# Editing a nanobody against a bacterial phosphatidylinositol kinase

The surface this nanobody covers is a patchwork of loops and short helical stretches, rich in proline and tryptophan and dotted with charged side chains. It belongs to a phosphatidylinositol kinase from an Acidimicrobiia bacterium, and the sequence shown may be just one domain. All structures and binding effects here come from computation, not measurement.

Target: MVTTSDRDLSDGRVELTEIIGEFVSASNLTVLAIDAAGAKWVYKAERAMTELWDFDARTLPRREVAAFVLSEALGLDLIPLTALATGPLGPGSAQRFVEVDEAFDPRPLFVPEVSDALWPLAVLDILSNNADRKLGHLLSEREKLWAIDNGLTFHPEPKLRTVLWGLAGRRVPDQLLKAVASVEAQLGSGLDQELLRLIDKTSVAALRNRAQNLLTTGVHPLPPIDRPAMPWPVW

Starting nanobody: QVQLQESGGGLVQPGGSLRLSCAASGSDFIIDIMGWYRQAPGKQRELVAAIFARGIADYADSVKGRFTISRDNAKNTVYLQMNSLKPEDTAVYYCTAIDFREPSDYWGQGTQVTVSS

Backbone model:
């Protein structure tokens, strides 16, 4: 039996053949779909996105993919495989379906005294300018942590909104600063071209500026005082 | 187990002011997030304001510039100063608390605020 999964992997795109369920969501249509090989994907179609006043709704699936590209470039392995997709609802994104541990509660990880384990997540969110880092965006799959719902990212203006301000003002671990330096250099030599297929030039330039600023300060930014600092609801 | 005690609601004329208070007990730690939601008849409960332990505060657009949230961490108490009140602010106001060390979000019983001439 011949599959088409090699084509999907080789060009970085996923072809979705059938919608098999719908996630209950307050904001945007998100469906469970399968590809020709029967693999399950979380599918977010551009045409089904609701415009958020800060973001063009049609760009949200591409921003999910851009966040995955950044996570991989940082060497973090924090975001499930996410790629551009085509399917019954048209172009969008597909993210590998995560088999969640039902009893997992992310809340204890955010306790300020023990949140050091979330430094990789914090660095991803600083660089991506994540406008919506909520408690419910961490999943556990057989004790592996995954960060999801990364669509409100890469705005060229400062938009960081997070529940993870416990790390504010603290020094970023050296190994993560090395990863940021590598990404900053790659944004001059190929990563920028990869991201430009997903987000606009102004957004890529702003990403590089955030990387440079983080390398200069070496510390997690302080919360803003003149704009929202927290996602609401916090879940 | 956190318990929330609200006070300060009542009847006020348009343009008037009220100050709500909510004291949390039953935690050995500063509560990470405290805040206020409100629910008008026939409407969904909505965020009014919330404040993080380190003083970061966020507001619903409808109350920015009129309401101020603050907290006293030594008392685990949150306050909502409500100025320039409008009839549209009439609702039951609920205190809420999130302690990241505890498995549950906590809610008060609610306090009525009525803005009417």
């Amino acid at each position: 039996m011949v599959t088409t999964s090699d084509r999907d992997l080789s060009d970085g795109r996923v072809e979705l053949t059938e919608i098999i369920g719908e996630f209950v969501s307050a904001s945007n249509l998100t469906v469970l779909a399968i590809d020709a090989a029967g693999a399950k994907w979380v599918y977010k179609a551009e045409r089904a996105m609701t415009e958020l006043w800060d973001f063009d709704a049609r760009t949200l699936p591409r921003r999910e993919v851009a966040a995955f590209v950044l996570s991989e470039a940082l060497g973090l392995d924090l975001i499930p495989l996410t790629a551009l997709a085509t399917g019954p609802l048209g172009p969008g994104s597909a993210q590998r379906f995560v088999e969640v541990d039902e009893a997992f509660d992310p809340r204890p990880l955010f306790v300020p005294e023990v949140s050091d384990a979330l430094w990789p997540l914090a660095v991803l969110d600083i660089l991506s300018n994540n406008a919506d880092r909520k408690l419910g965006h961490l999943l556990s799959e057989r004790e592996k942590l995954w960060a999801i719902d990364n669509g409100l990212t890469f705005h060229p203006e400062p938009k960081l909104r997070t529940v993870l301000w416990g790390l504010a003002g603290r020094r970023v671990p050296d190994q993560l600063l090395k990863a940021v330096a590598s990404v900053e250099a790659q944004l001059g030599s190929g990563l920028d071209q990869e991201l430009l297929r997903l987000i606009d030039k102004t957004s890529v330039a702003a990403l590089r500026n955030r990387a440079q600023n983080l390398l200069t300060t070496g510390v997690h930014p302080l919360p803003p005082i003149d704009r929202p600092a927290m996602p609401w609801p916090v879940w | 187990q956190v318990q929330l005690q609200e006070s300060g609601g009542g009847l006020v004329q348009p343009g008037g002011s009220l100050r709500l208070s909510c004291a949390a007990s039953g935690s050995d730690f500063i509560i990470d997030i405290m805040g206020w939601y409100r629910q008008a008849p026939g409407k969904q409960r909505e965020l009014v304001a919330a404040i993080f332990a380190r003083g970061i505060a966020d507001y619903a657009d409808s109350v920015k510039g009129r309401f101020t949230i603050s907290r006293d961490n030594a008392k685990n108490t949150v306050y909502l100063q409500m100025n320039s009140l409008k009839p549209e602010d009439t609702a039951v106001y609920y205190c809420t608390a999130i302690d990241f060390r505890e498995p549950s979000d906590y809610w008060g019983q609610g306090t009525q605020v009525t803005v009417s001439s």

Residues are numbered sequentially along each chain, not by an antibody scheme. Initially, the binder's CDR2 lies against the target's Trp165 and the stretch from Pro223 to Trp232, while CDR3 reaches the region from Arg107 to Glu113. Each mutant is made from, and compared with, the baseline: the best design so far.

## 1. D105G

D105G is predicted to bind worse. In the baseline, Asp105 of the binder's CDR3 forms a salt bridge with the target's Arg107. Glycine removes the carboxylate and loosens the backbone, and either could matter. The mutant cannot be placed reliably on the target, so its new contacts are unknown.

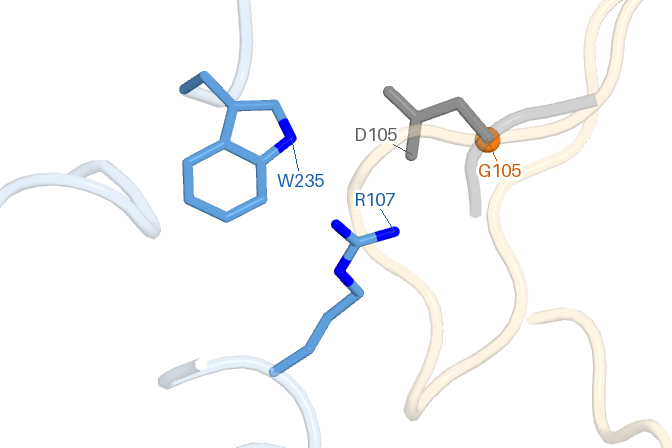
D105G overlaid on the baseline pose near target Arg107 and Trp235, with the old side chain gray, the new one orange and target residues blue. The close-ups each come from a single predicted structure, whose polar contacts are dashed; a bond that most other predictions lack is treated as absent in the text.

## 2. I98L/R101F/S104G

Predicted binding is weaker with I98L/R101F/S104G. The binder's Arg101 normally packs against target Val111 and pairs with Glu113, whereas its Ile98 and Ser104 only graze the target. Phenylalanine cannot form that salt bridge, which makes R101F the natural suspect. With three CDR3 edits and no dependable model of the complex, however, the cause stays open.

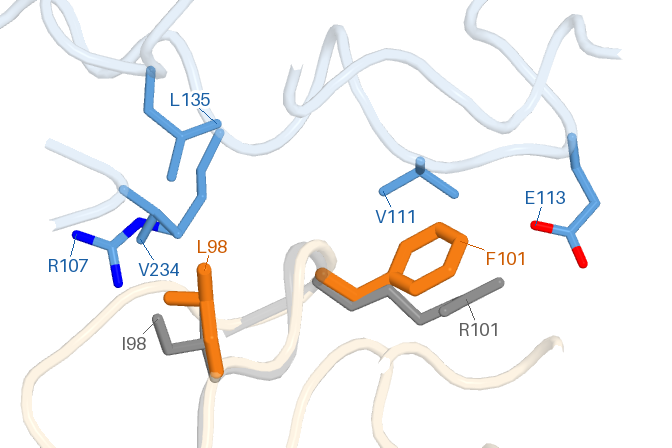
R101F and I98L overlaid on the baseline pose, with target Arg107, Val111, Glu113 and Val234.

## 3. D105L

D105L is predicted to destabilize the complex, and the binder's position becomes uncertain. Leucine is close to aspartate in size but offers no charge to the target's Arg107. Since glycine and leucine both fare worse here, the lost salt bridge is a likelier explanation than flexibility alone.

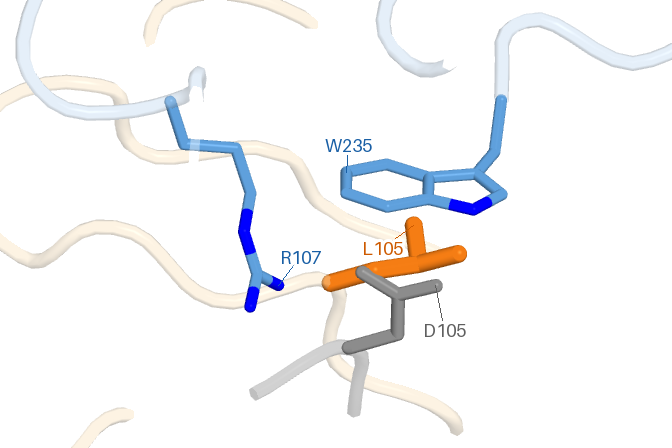
D105L beside target Arg107 and Trp235.

## 4. E102Y

The E102Y mutant is predicted to bind worse. Glu102, in the binder's CDR3, only brushes target Arg107, and the tyrosine version has no well-defined placement, so the contacts explain little. Removing a negative charge near the arginine may be unfavorable even without a direct salt bridge.

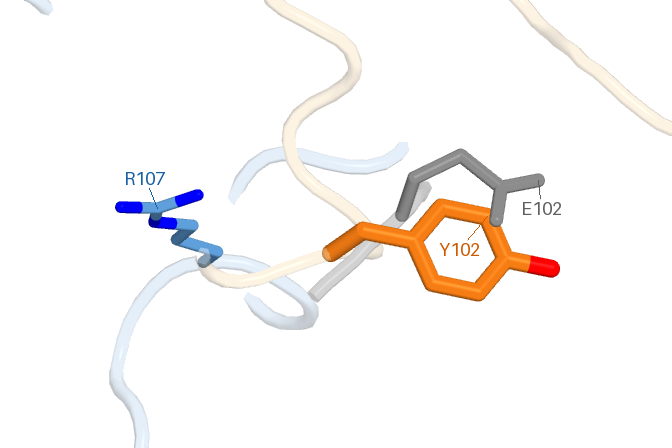
E102Y near target Arg107.

## 5. S104N

S104N leaves predicted binding about the same. The binder's Ser104 makes only glancing contact with target Arg107, while Asn104 forms a hydrogen bond to it involving the backbone. An extra hydrogen bond need not be a net gain, perhaps because it replaces one with water. The starting design remains the baseline.

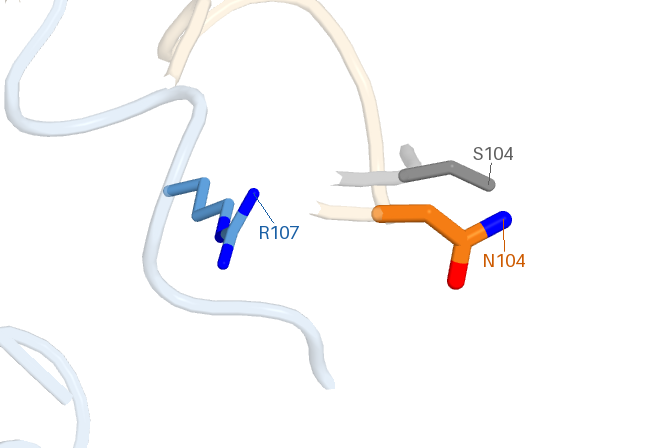
S104N next to target Arg107.

## 6. D32K

With D32K, predicted binding is weaker. Asp32 sits in the binder's CDR1, just within reach of target Pro112, and the lysine mutant yields no trustworthy arrangement. So faint a contact does not account for the result, although reversing a charge could disturb the binder's own loops.

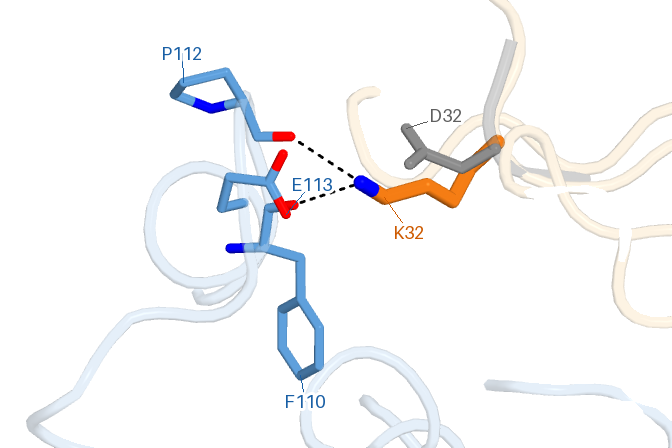
D32K near target Phe110, Pro112 and Glu113.

## 7. I98D/P103S

I98D/P103S is predicted to stabilize the complex and becomes the baseline. In CDR3, Ile98 only skims target Arg107 and Val234, but Asp98 forms a salt bridge with the arginine. Pro103 is similarly peripheral, whereas Ser103 packs against the target's Asp105 and Pro108 and makes a backbone hydrogen bond with Arg107. Both edits plausibly help secure the arginine, though their shares cannot be separated.

Elsewhere, the binder's Ile56 gains contact with target Met230 as Ile33 loses it, and binder Arg54 and Asp58 give up hydrogen bonds to the backbone of target Trp165 and Ala229, respectively.

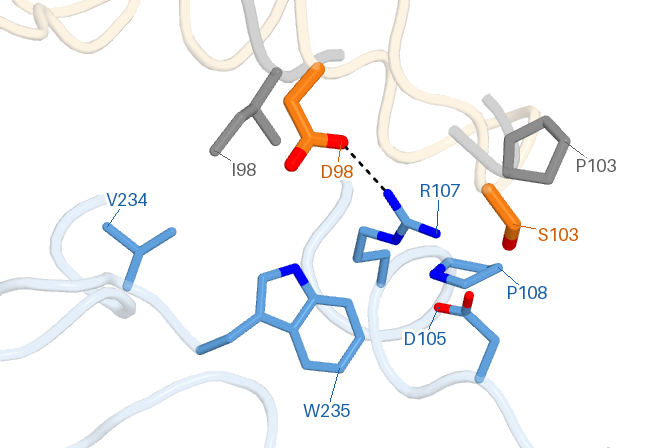
I98D and P103S among target Asp105, Arg107, Pro108 and Val234.

## 8. I33K

I33K is predicted to bind far worse. In the new baseline, Ile33 of the binder's CDR1 rests on target Val234, a pairing of two nonpolar side chains. Lysine would bring a charge into this water-poor setting, which probably explains the large penalty, although the mutant cannot be positioned with any certainty.

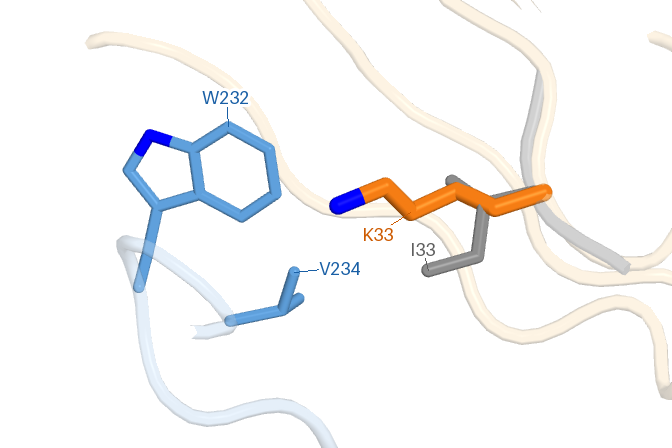
I33K overlaid on the baseline pose, with target Trp232 and Val234.

## 9. A50L/F52Y/D98Q

Predicted binding is much weaker for A50L/F52Y/D98Q, and no clear binding mode emerges. In the baseline's CDR2, Ala50 lies against target Trp232 and Phe52 against Met230, while Asp98 in CDR3 pairs with target Arg107. Leucine may crowd the interface, tyrosine may bury a hydroxyl, and glutamine gives up the charge. Any of these could be responsible.

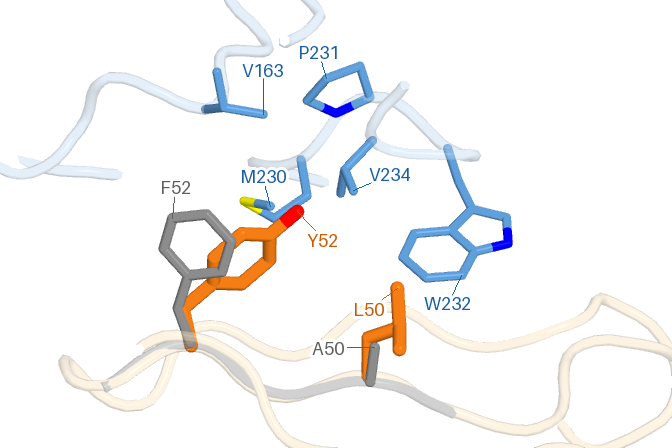
A50L and F52Y overlaid on the baseline pose, with target Val163, Met230, Trp232 and Val234.

## 10. A50L/R54G/D58R

A50L/R54G/D58R is predicted to destabilize the complex severely. The binder's Ala50 and Asp58 both sit against target Trp232, and its Arg54 lightly touches target Trp165, Gly166 and Ala168. The mutant has no reliable model, but two larger side chains beside the tryptophan may not fit. A50L has now appeared in two large predicted losses, which is suggestive without isolating it.

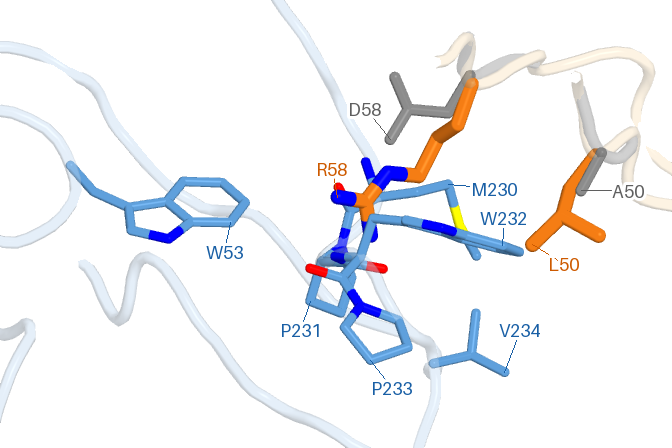
A50L and D58R overlaid on the baseline pose, with target Met230, Pro231 and Trp232.

## 11. D98Y

D98Y alone makes predicted binding far weaker and leaves the binder's placement unresolved. The salt bridge from binder Asp98 to target Arg107 is no longer possible, and a bulky ring must be accommodated. This isolates position 98 as important. Taken with the isoleucine, leucine and glutamine versions, it suggests a preference for a compact, negative side chain.

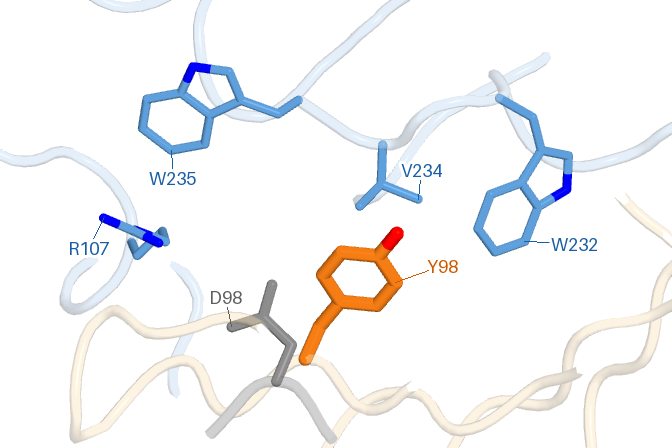
D98Y among target Arg107, Trp232, Val234 and Trp235.

## 12. R54T/D58N/S104K

R54T/D58N/S104K is predicted to bind far better, and all three edits pass into the baseline. Where the binder's Asp58 packs on target Trp232, Asn58 also packs on Met230 and hydrogen-bonds to its backbone. A neutral amide should be easier than a carboxylate to bury among these nonpolar residues. Thr54 makes no lasting target contact, and Lys104, like the serine before it, only grazes target Arg107.

The neighbors adjust too. Binder Ala50 shifts from target Trp232 to Met230, Ile56 leaves Met230, Phe52 gains Val234, and the binder's Asp105 again pairs with Arg107. D58N offers the most visible explanation, but it is never tested alone.

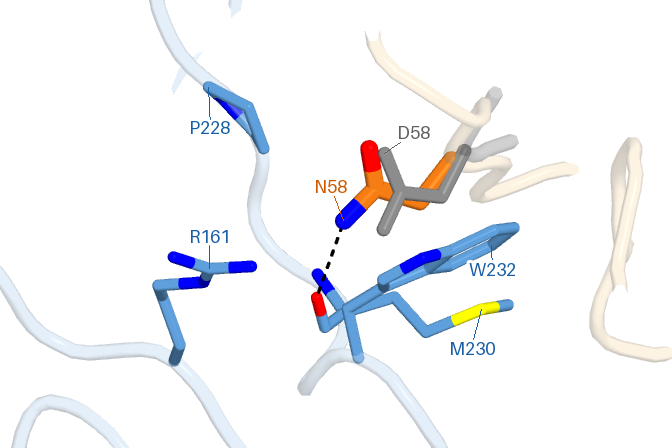
D58N with target Pro228, Met230 and Trp232.

## 13. F52M/N58L

F52M/N58L is predicted to bind worse. The binder's Phe52 spans target Val163, Trp165, Met230 and Val234, but Met52 keeps only Met230. Leu58 still packs against target Met230 and Trp232, yet cannot make the asparagine's hydrogen bond. Binder Ala60 picks up Trp232, while Ala50 loses Met230 and Ile56 loses Ala229. Nonpolar character alone seems insufficient here: the ring's breadth, the amide's hydrogen bond or both probably matter.

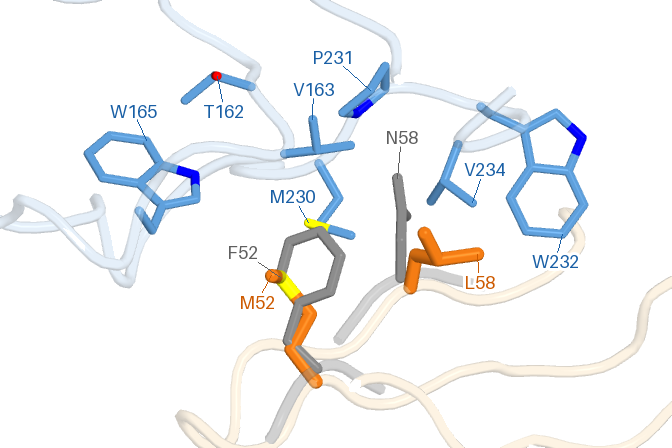
F52M and N58L with target Val163, Trp165, Met230, Trp232 and Val234.

## 14. I56V

Predicted binding is stronger with I56V, which is carried forward. Ile56 in the binder's CDR2 contacts target Trp165, Pro223 and Ala229. Valine keeps these and adds Met230, while binder Thr54 now rests on Trp165. Trimming a single carbon may let the loop settle closer to the target.

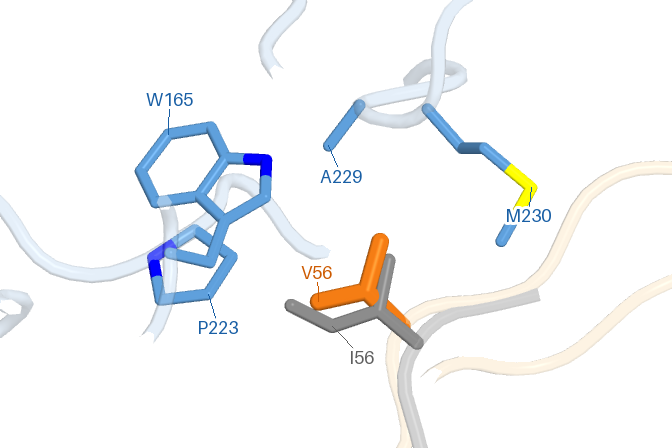
I56V among target Trp165, Pro223, Ala229 and Met230.

## What this target wants from a binder

The best design overall carries R54T/I56V/D58N/I98D/P103S/S104K. It is predicted to bind far better than the starting nanobody, and its interface is modelled with confidence.

Final nanobody: QVQLQESGGGLVQPGGSLRLSCAASGSDFIIDIMGWYRQAPGKQRELVAAIFATGVANYADSVKGRFTISRDNAKNTVYLQMNSLKPEDTAVYYCTADDFRESKDYWGQGTQVTVSS

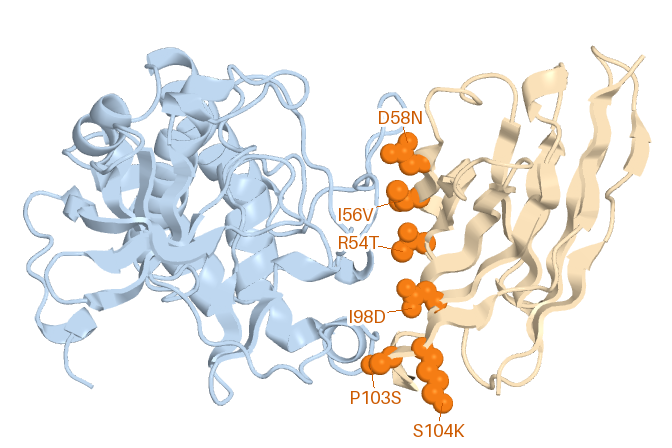
The whole final complex, with the target pale blue, the binder pale orange and side chains that differ from the start as orange spheres.

On the target's nonpolar patch around Trp165, Met230, Trp232 and Val234, the predictions favor closely fitted side chains. The binder supplies a broad aromatic ring at 52, a compact valine at 56 and a neutral amide at 58 that can bond to the Met230 backbone. Its Ile33, Ala50, Thr54 and framework Leu47 complete the packing.

Around the target's Arg107, the predictions favor an acidic CDR3, particularly aspartate at binder position 98, with Ser103 providing a backbone hydrogen bond. Beside these, binder Phe100 packs against target Arg107, Phe110 and Leu135, and binder Arg101 pairs with target Glu113. Position 104 appears tolerant of different polar residues.

The predictions argue against putting lysine at binder position 33, a bulky ring at 98, or a positive charge at 32. They also disfavor removing the acids at 102 and 105, although neither is a main contact in the final model. Extra bulk against the target's Trp232 looks risky as well, though that evidence comes only from combined edits.